# Tuning a minibinder against a mycobacterial ANTAR domain-containing protein

Target sequence: MISALTPSAEGCAAGVRALDRAEGILVGLRRCRVESAFDEIIGVSQQHVLPVLRVARALVELAEGRAPSDLDAAEVARRHWGDLLPATTTS

Starting binder, 86 residues: SDNVYEFIAYDGDKTYYFSFDSDDNELTITSDSGKEVRVKVKLEEDSSYTLDLDGDKMLVLYDADDNALVVRARSSRSTFVFRLPN

Modelled complex:
């Protein structure tokens, strides 16, 4: 079976949304190019041997100030990016 | 073979050809220049892979929630999604 692949603006896979959001967050926080944000997310994933999507989701949750859904990924995200974000819930 | 699924993706003036063999979960990506890379994808735990193809870095990942392969080239802002057969 042969099928054509087309990028989707809406209704795309949850993984695409997580990665795009995480990249956007880093661009905003670091004022860097999106390619640099892409590289950084992959690098953190490789350094800690965690799936890229779990790292991306953890960064999004950290930036939102939400309770983490994945404690291992949350610890990694906090280690790498916590200093860029204000502490919002601890006092 | 009956278990090979082929896809075409367009990214500006570039074309990528994808072939997924569902018997061994092997994705082949071929660029316009005819260069190709192959990766065996573990369809569990949102696995991810970084590949070099035609001078560009390619991220391939499996989205377990949607049972889909997601492919992103570092130089592209487009993301390609292949929903796998059930």
């Amino acid at each position: 079976m042969i099928s054509a692949l087309t990028p989707s603006a809406e209704g795309c896979a949850a993984g695409v949304r997580a990665l795009d959001r995480a990249e956007g967050i880093l661009v905003g926080l670091r004022r860097c190019r999106v390619e640099s944000a892409f590289d950084e997310i992959i690098g953190v994933s490789q350094q800690h041997v965690l799936p890229v999507l779990r790292v991306a989701r953890a960064l999004v949750e950290l930036a939102e100030g939400r309770a983490p859904s994945d404690l291992d990924a949350a610890e990694v995200a906090r280690r790498h990016w916590g200093d860029l974000l204000p502490a919002t819930t601890t006092s | 073979s009956d278990n090979v699924y082929e896809f075409i993706a367009y990214d500006g003036d570039k074309t990528y050809y994808f072939s997924f063999d569902s018997d061994d979960n092997e994705l082949t990506i071929t660029s316009d220049s005819g260069k190709e890379v192959r990766v065996k994808v573990k369809l569990e735990e949102d696995s991810s892979y970084t590949l070099d193809l035609d001078g560009d870095k390619m991220l391939v990942l499996y989205d377990a929630d949607d049972n889909a392969l997601v492919v992103r080239a570092r130089s592209s802002r487009s993301t390609f999604v292949f929903r796998l057969p059930n």

The site on this Mycobacteriaceae protein combines an N-terminal strand and loop with a helical surface. That surface offers nonpolar side chains (Val16, Phe38, Ile42, Val52, Leu53) alongside acidic ones (Asp20, Glu23, Asp39). The starting binder pairs its first strand with the target's and lays later strands against the helices.

All structures and binding outcomes here are computational estimates, and none has been measured. Mutations are always in the binder, and each variant is compared with the baseline, the best design so far.

## 1. Positions 7, 74 and 80

Threonine in place of Phe7, alanine in place of Arg74 and glutamate in place of Phe80 are predicted to diminish binding. No reliable pose emerges. In the baseline, both phenylalanines touch target Leu5 and Arg74 forms a salt bridge with target Asp39, so the variant plausibly sacrifices both nonpolar and charged contacts.

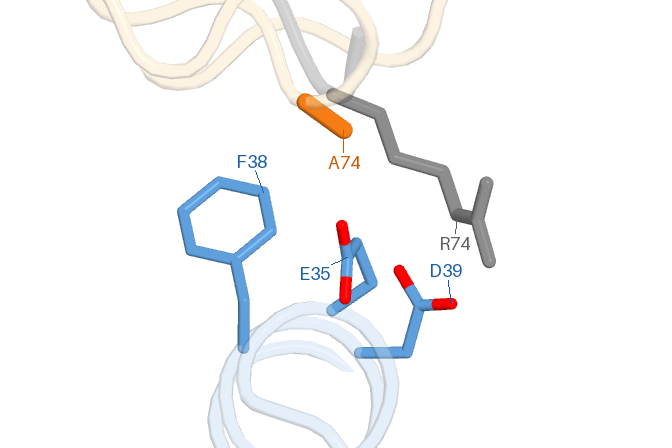
Alanine in place of Arg74 near target Glu35, Phe38 and Asp39, with the old side chain gray, the new one orange and target residues blue. The close-ups each come from a single predicted structure, whose polar contacts are dashed; the text follows the consensus of the predictions, so the two can differ.

## 2. Positions 8 and 48

With valine in place of Ile8 and asparagine in place of Ser48, predicted affinity holds steady. Val8 extends backbone pairing from target Leu5 to Ser3, and Asn48 adds a hydrogen bond to the backbone of target Val52. Lost packing on target Met1 and Ser3 may offset these gains.

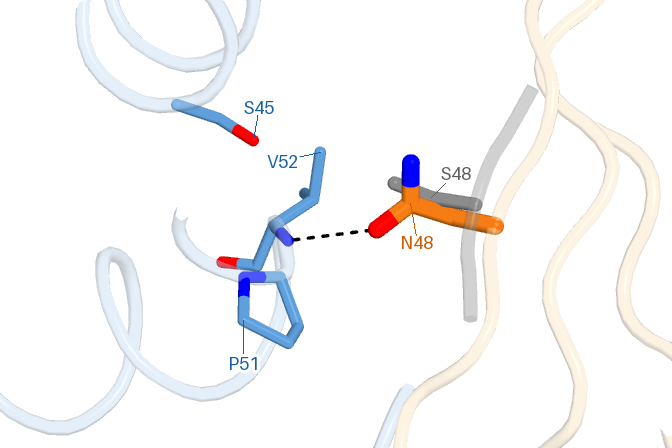
Asparagine in place of Ser48, with target Ser45, Pro51 and Val52.

## 3. Positions 48 and 72

Proline in place of Ser48 and glutamate in place of Arg72 make predicted affinity fall sharply. The complex cannot be modelled confidently. Arg72 normally pairs with target Asp20 and Glu23, which would likely repel glutamate, while proline may distort its strand.

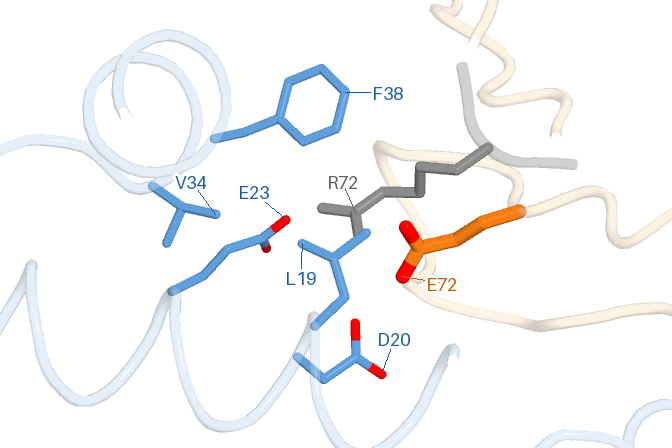
Glutamate in place of Arg72, with target Asp20, Glu23 and Phe38.

## 4. Positions 45 and 82

Aspartate in place of Glu45 and isoleucine in place of Phe82 leave predicted binding about unchanged. The loop residue loses only a marginal contact with target Arg54. Ile82 merely grazes target Leu5, where phenylalanine packed, but new contacts from binder Ile8 may compensate.

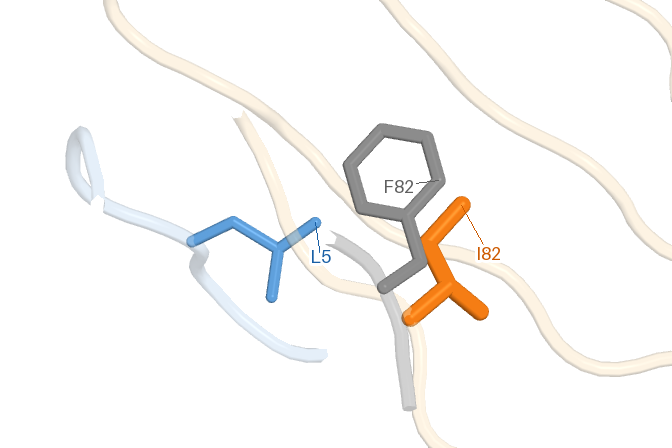
Isoleucine in place of Phe82, beside target Leu5.

## 5. Positions 61 and 62

The variant with isoleucine in place of Leu61 and valine in place of Tyr62 underperforms in silico. Ile61 still rests on target Leu53, and Val62 gives up only a faint contact with it. These small differences do not explain the decline.

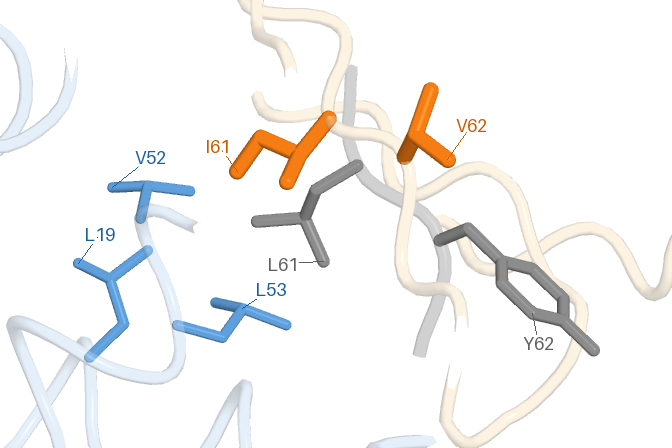
Isoleucine in place of Leu61 and valine in place of Tyr62, with target Leu19, Val52 and Leu53.

## 6. Positions 65 and 82

Glutamate in place of Asp65 and methionine in place of Phe82 are predicted to boost binding. The longer acid just reaches target Ala14, and methionine preserves packing on target Leu5. Its flexibility may improve the fit, though neither mutation is tested alone. Both enter the baseline.

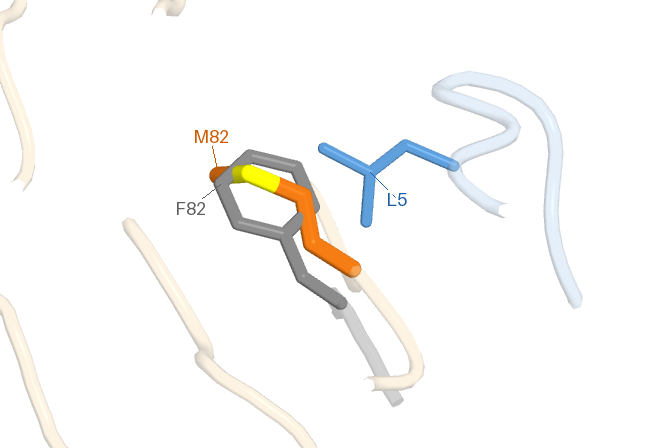
Methionine in place of Phe82, beside target Leu5.

## 7. Positions 46 and 59

Predicted affinity falls steeply with serine in place of Asp46 and arginine in place of Leu59. Ser46 touches target Val49 but loses the salt bridge to target Arg57 and packing on Pro51 and Leu53. Arg59 reaches target Asp39 while abandoning Ile42 and Val52, and binder Lys57 loses its own bridge to Asp39. Charge seems a poor substitute for leucine on this nonpolar patch.

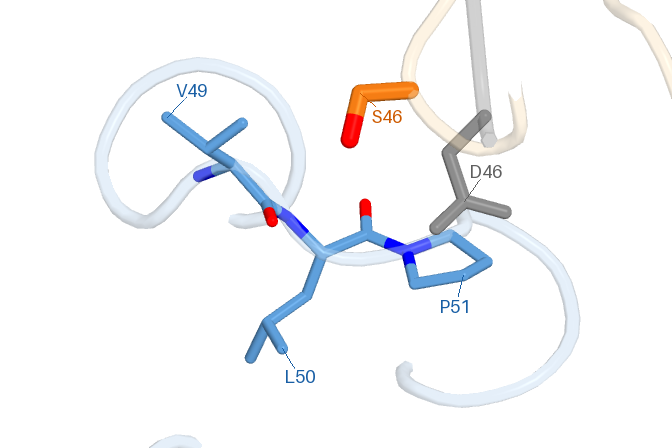
Serine in place of Asp46 near target Val49, Leu50 and Pro51, with the old binder laid onto the new pose.

## 8. Positions 48, 63 and 72

Combining isoleucine in place of Ser48, threonine in place of Asp63 and serine in place of Arg72 is predicted to diminish binding greatly. The pose is uncertain. In the baseline, Ser48 and Asp63 hydrogen-bond to the target backbone at Val52 and Gly15 respectively, and Arg72 engages the target's acids, so several polar anchors probably go together.

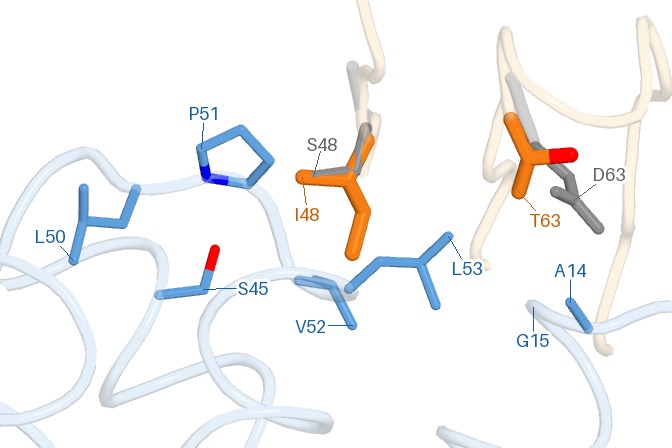
Threonine in place of Asp63 and isoleucine in place of Ser48 near target Gly15 and Val52, with the variant laid onto the earlier pose.

## 9. Positions 3, 50 and 81

With tyrosine in place of Asn3, glutamine in place of Thr50 and tyrosine in place of Val81, the binder underperforms badly in silico. Positions 3 and 50 remain without firm contacts. Tyr81 presses on target Cys12, Ala13 and Val16, while binder Asp63 and Asp66 lose their backbone hydrogen bonds nearby. The ring may be crowding that region.

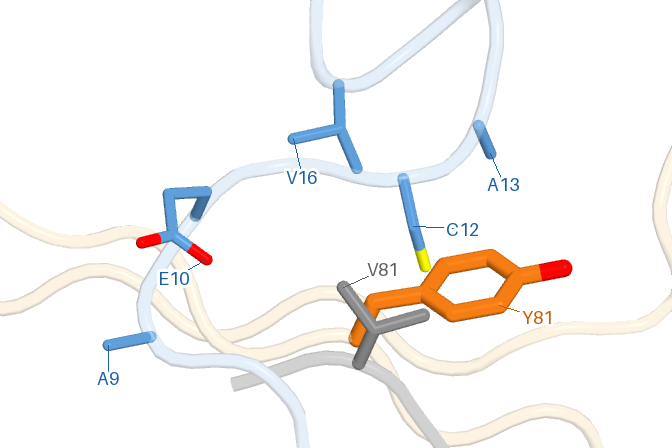
Tyrosine in place of Val81, with target Cys12, Ala13 and Val16.

## 10. Positions 48 and 65

Valine in place of Ser48 and glycine in place of Glu65 bring a large fall in predicted affinity. Valine touches target Val52 and Leu53, but its side chain cannot make serine's hydrogen bond. Gly65 no longer reaches target Ala14. The pose shifts, pulling binder Leu59 off target Val52 and binder Leu61 off target Leu53.

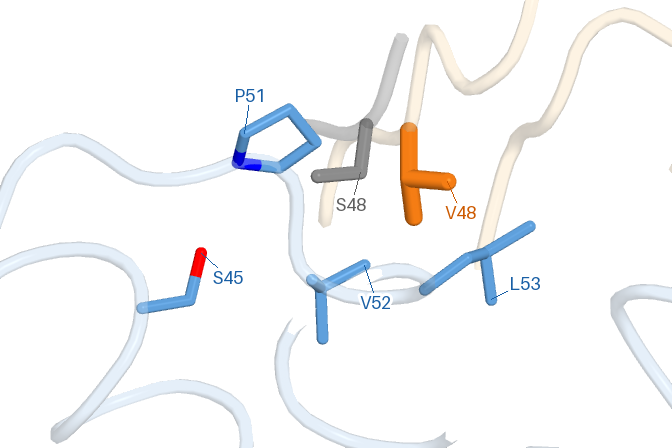
Valine in place of Ser48, with target Pro51, Val52 and Leu53.

## 11. Positions 65 and 74

Aspartate in place of Glu65 and tyrosine in place of Arg74 are predicted to diminish binding. Asp65 drops the slight contact with target Ala14. Tyrosine keeps target Phe38 but loses Glu35 and Asp39, and binder Lys57 also leaves Asp39. This acidic edge appears to prefer a positive partner.

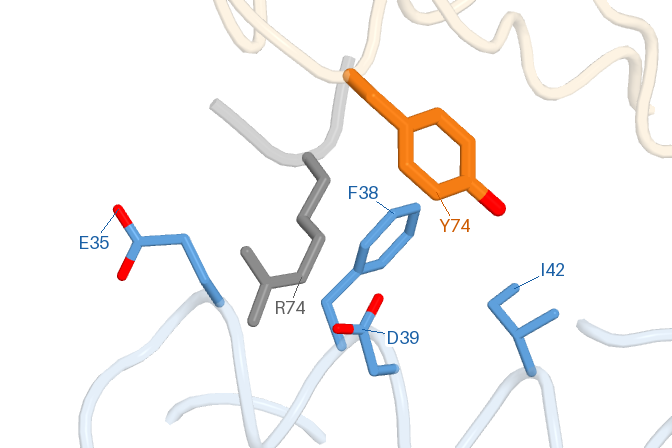
Tyrosine in place of Arg74, with target Glu35, Phe38 and Asp39.

## 12. Positions 50 and 79

A variant carrying valine in place of Thr50 and serine in place of Thr79 outperforms the baseline in silico. Threonine only brushed target Ile42, whereas valine packs against it, and Ser79 retains contact with target Val16. Swapping a hydroxyl for a methyl beside isoleucine plausibly helps, though the credit cannot be separated. Both mutations carry forward.

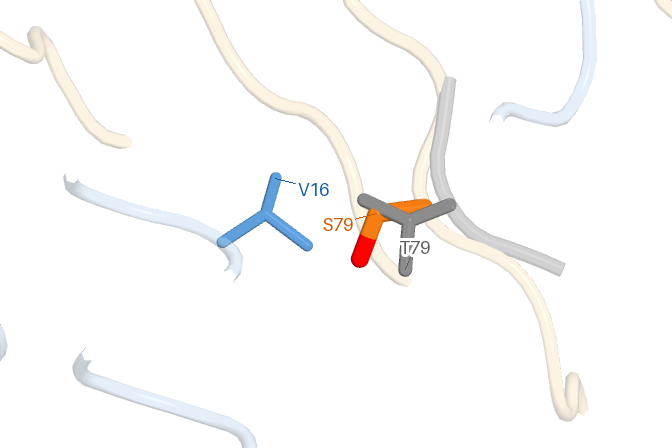
Serine in place of Thr79, beside target Val16.

## 13. Positions 7, 72 and 74

Predicted affinity falls heavily with tyrosine in place of Phe7, lysine in place of Arg72 and tyrosine in place of Arg74. Tyr7 stays on target Leu5. Lys72 keeps the salt bridges to target Asp20 and Glu23 but leaves Phe38, and Tyr74 again forfeits target Asp39. Arginine may suit this surface because it supplies both charge and packing.

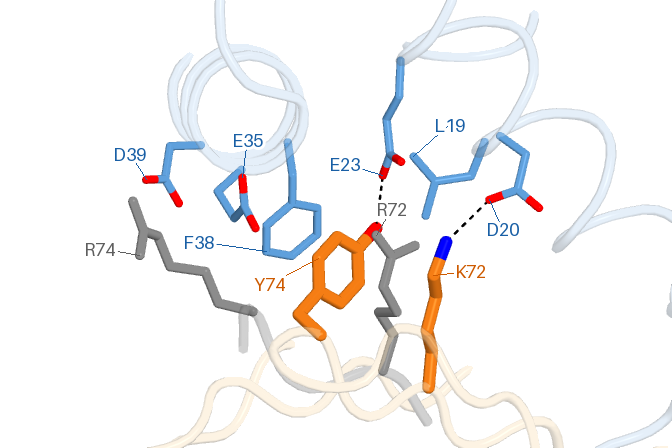
Tyrosine in place of Arg74 and lysine in place of Arg72, with target Asp20, Glu23, Phe38 and Asp39.

## 14. Positions 7 and 48

Alanine in place of Phe7 and asparagine in place of Ser48 perform on a par with the baseline in silico. Alanine still touches target Leu5, which binder Phe80 now also contacts, suggesting that the ring at 7 is dispensable here. Asn48 keeps the hydrogen bond to target Val52 and adds packing on Pro51.

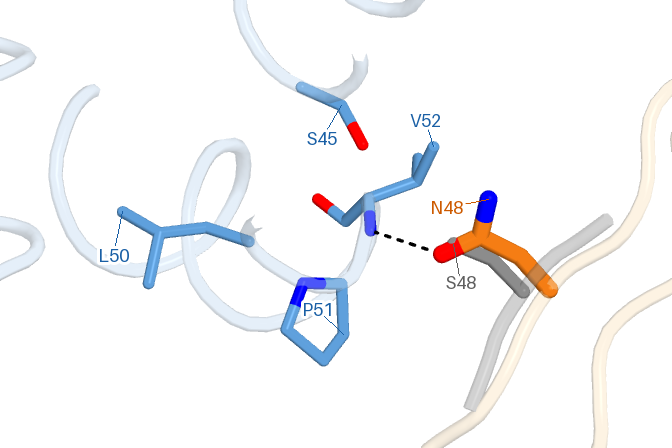
Asparagine in place of Ser48, with target Leu50, Pro51 and Val52.

## 15. Positions 5 and 81

With valine in place of Tyr5 and alanine in place of Val81, predicted affinity falls. The smaller side chains shed light contacts with target Met1, Ser8, Ala13 and Val16. Binder Asp63 also loses its hydrogen bond to target Gly15. Since tyrosine at 81 accompanied a decline too, an intermediate size may fit best.

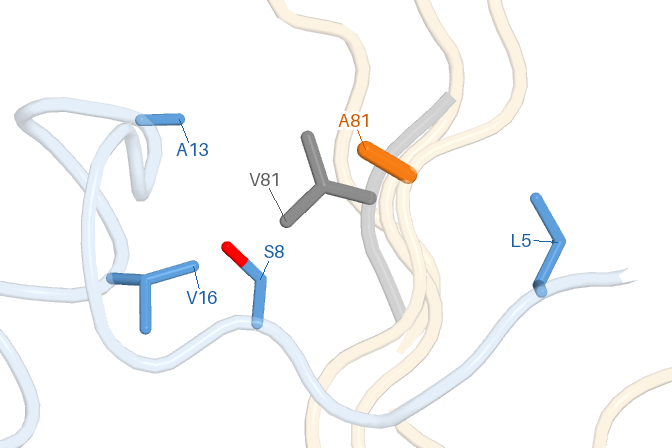
Alanine in place of Val81, with target Leu5, Ser8, Ala13 and Val16.

## 16. Positions 57 and 79

Asparagine in place of Lys57 and tyrosine in place of Ser79 are predicted to diminish binding severely. Neutral Asn57 loses the salt bridge to target Asp39. Tyr79 stays on target Val16 and gains hydrogen bonds with Ser8 and Asp20, but binder Asp63 releases target Ala14 and Gly15. The new bonds apparently cannot repay those losses.

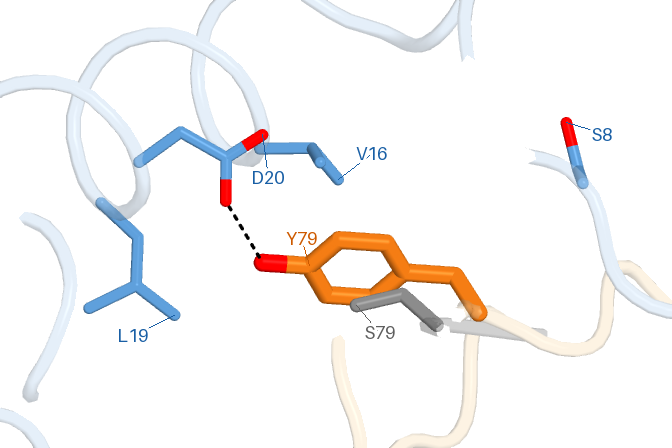
Tyrosine in place of Ser79, with target Ser8, Val16 and Asp20.

## 17. Positions 8, 48 and 61

Predicted affinity rises with valine in place of Ile8, asparagine in place of Ser48 and phenylalanine in place of Leu61. Val8 pairs with the backbone of target Ser3 and Leu5, and Asn48 adds target Pro51 while still bonding to Val52. Phe61 spans target Gly15, Val16 and Leu53, where leucine packed only on Leu53. The first two mutations were neutral in variant 2, which points toward the ring, although that baseline differed. All three are kept.

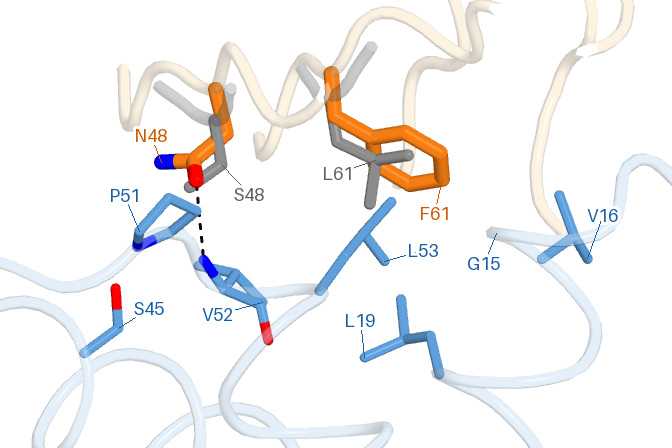
Asparagine in place of Ser48 and phenylalanine in place of Leu61, with target Gly15, Val16, Pro51, Val52 and Leu53.

## The resulting design

Variant 17 is the best overall, with a confidently modelled interface and predicted binding far above that of the starting binder.

Final sequence: SDNVYEFVAYDGDKTYYFSFDSDDNELTITSDSGKEVRVKVKLEEDSNYVLDLDGDKMLVFYDAEDNALVVRARSSRSSFVMRLPN

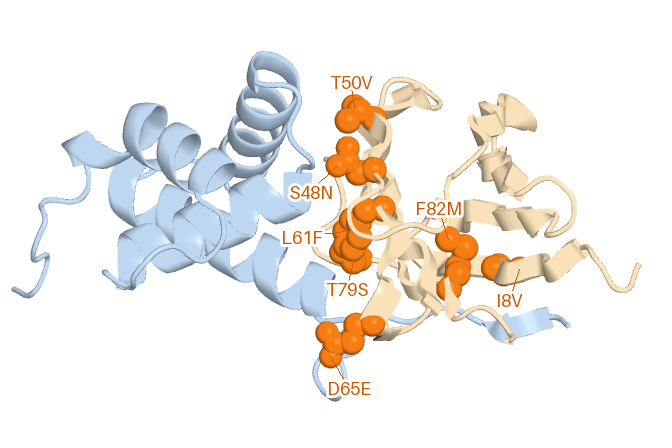
The final complex, with the target pale blue, the binder pale orange and side chains that differ from the start as orange spheres.

## What this target wants

The predictions favor a nonpolar center on the binder: Val50 on target Ile42, Leu59 on target Phe38 and Val52, and Phe61 across target Gly15, Val16 and Leu53. At the target's N-terminus, they favor backbone pairing through binder Glu6 and Val8, with Met82 against target Leu5.

Around that center, they favor complementary charges: Arg72 facing target Asp20 and Glu23, Lys57 and Arg74 facing target Asp39, and Asp46 facing target Arg57. Binder Asp63 and a serine or asparagine at 48 provide hydrogen bonds to the target backbone.

Although the evidence comes from combined mutations, the predictions argue against replacing either binder arginine at 72 or 74, neutralizing 46 or 57, charging 59, making 48 nonpolar, or placing bulky tyrosine at 79 or 81. Extra contacts appear to help little when they displace existing anchors.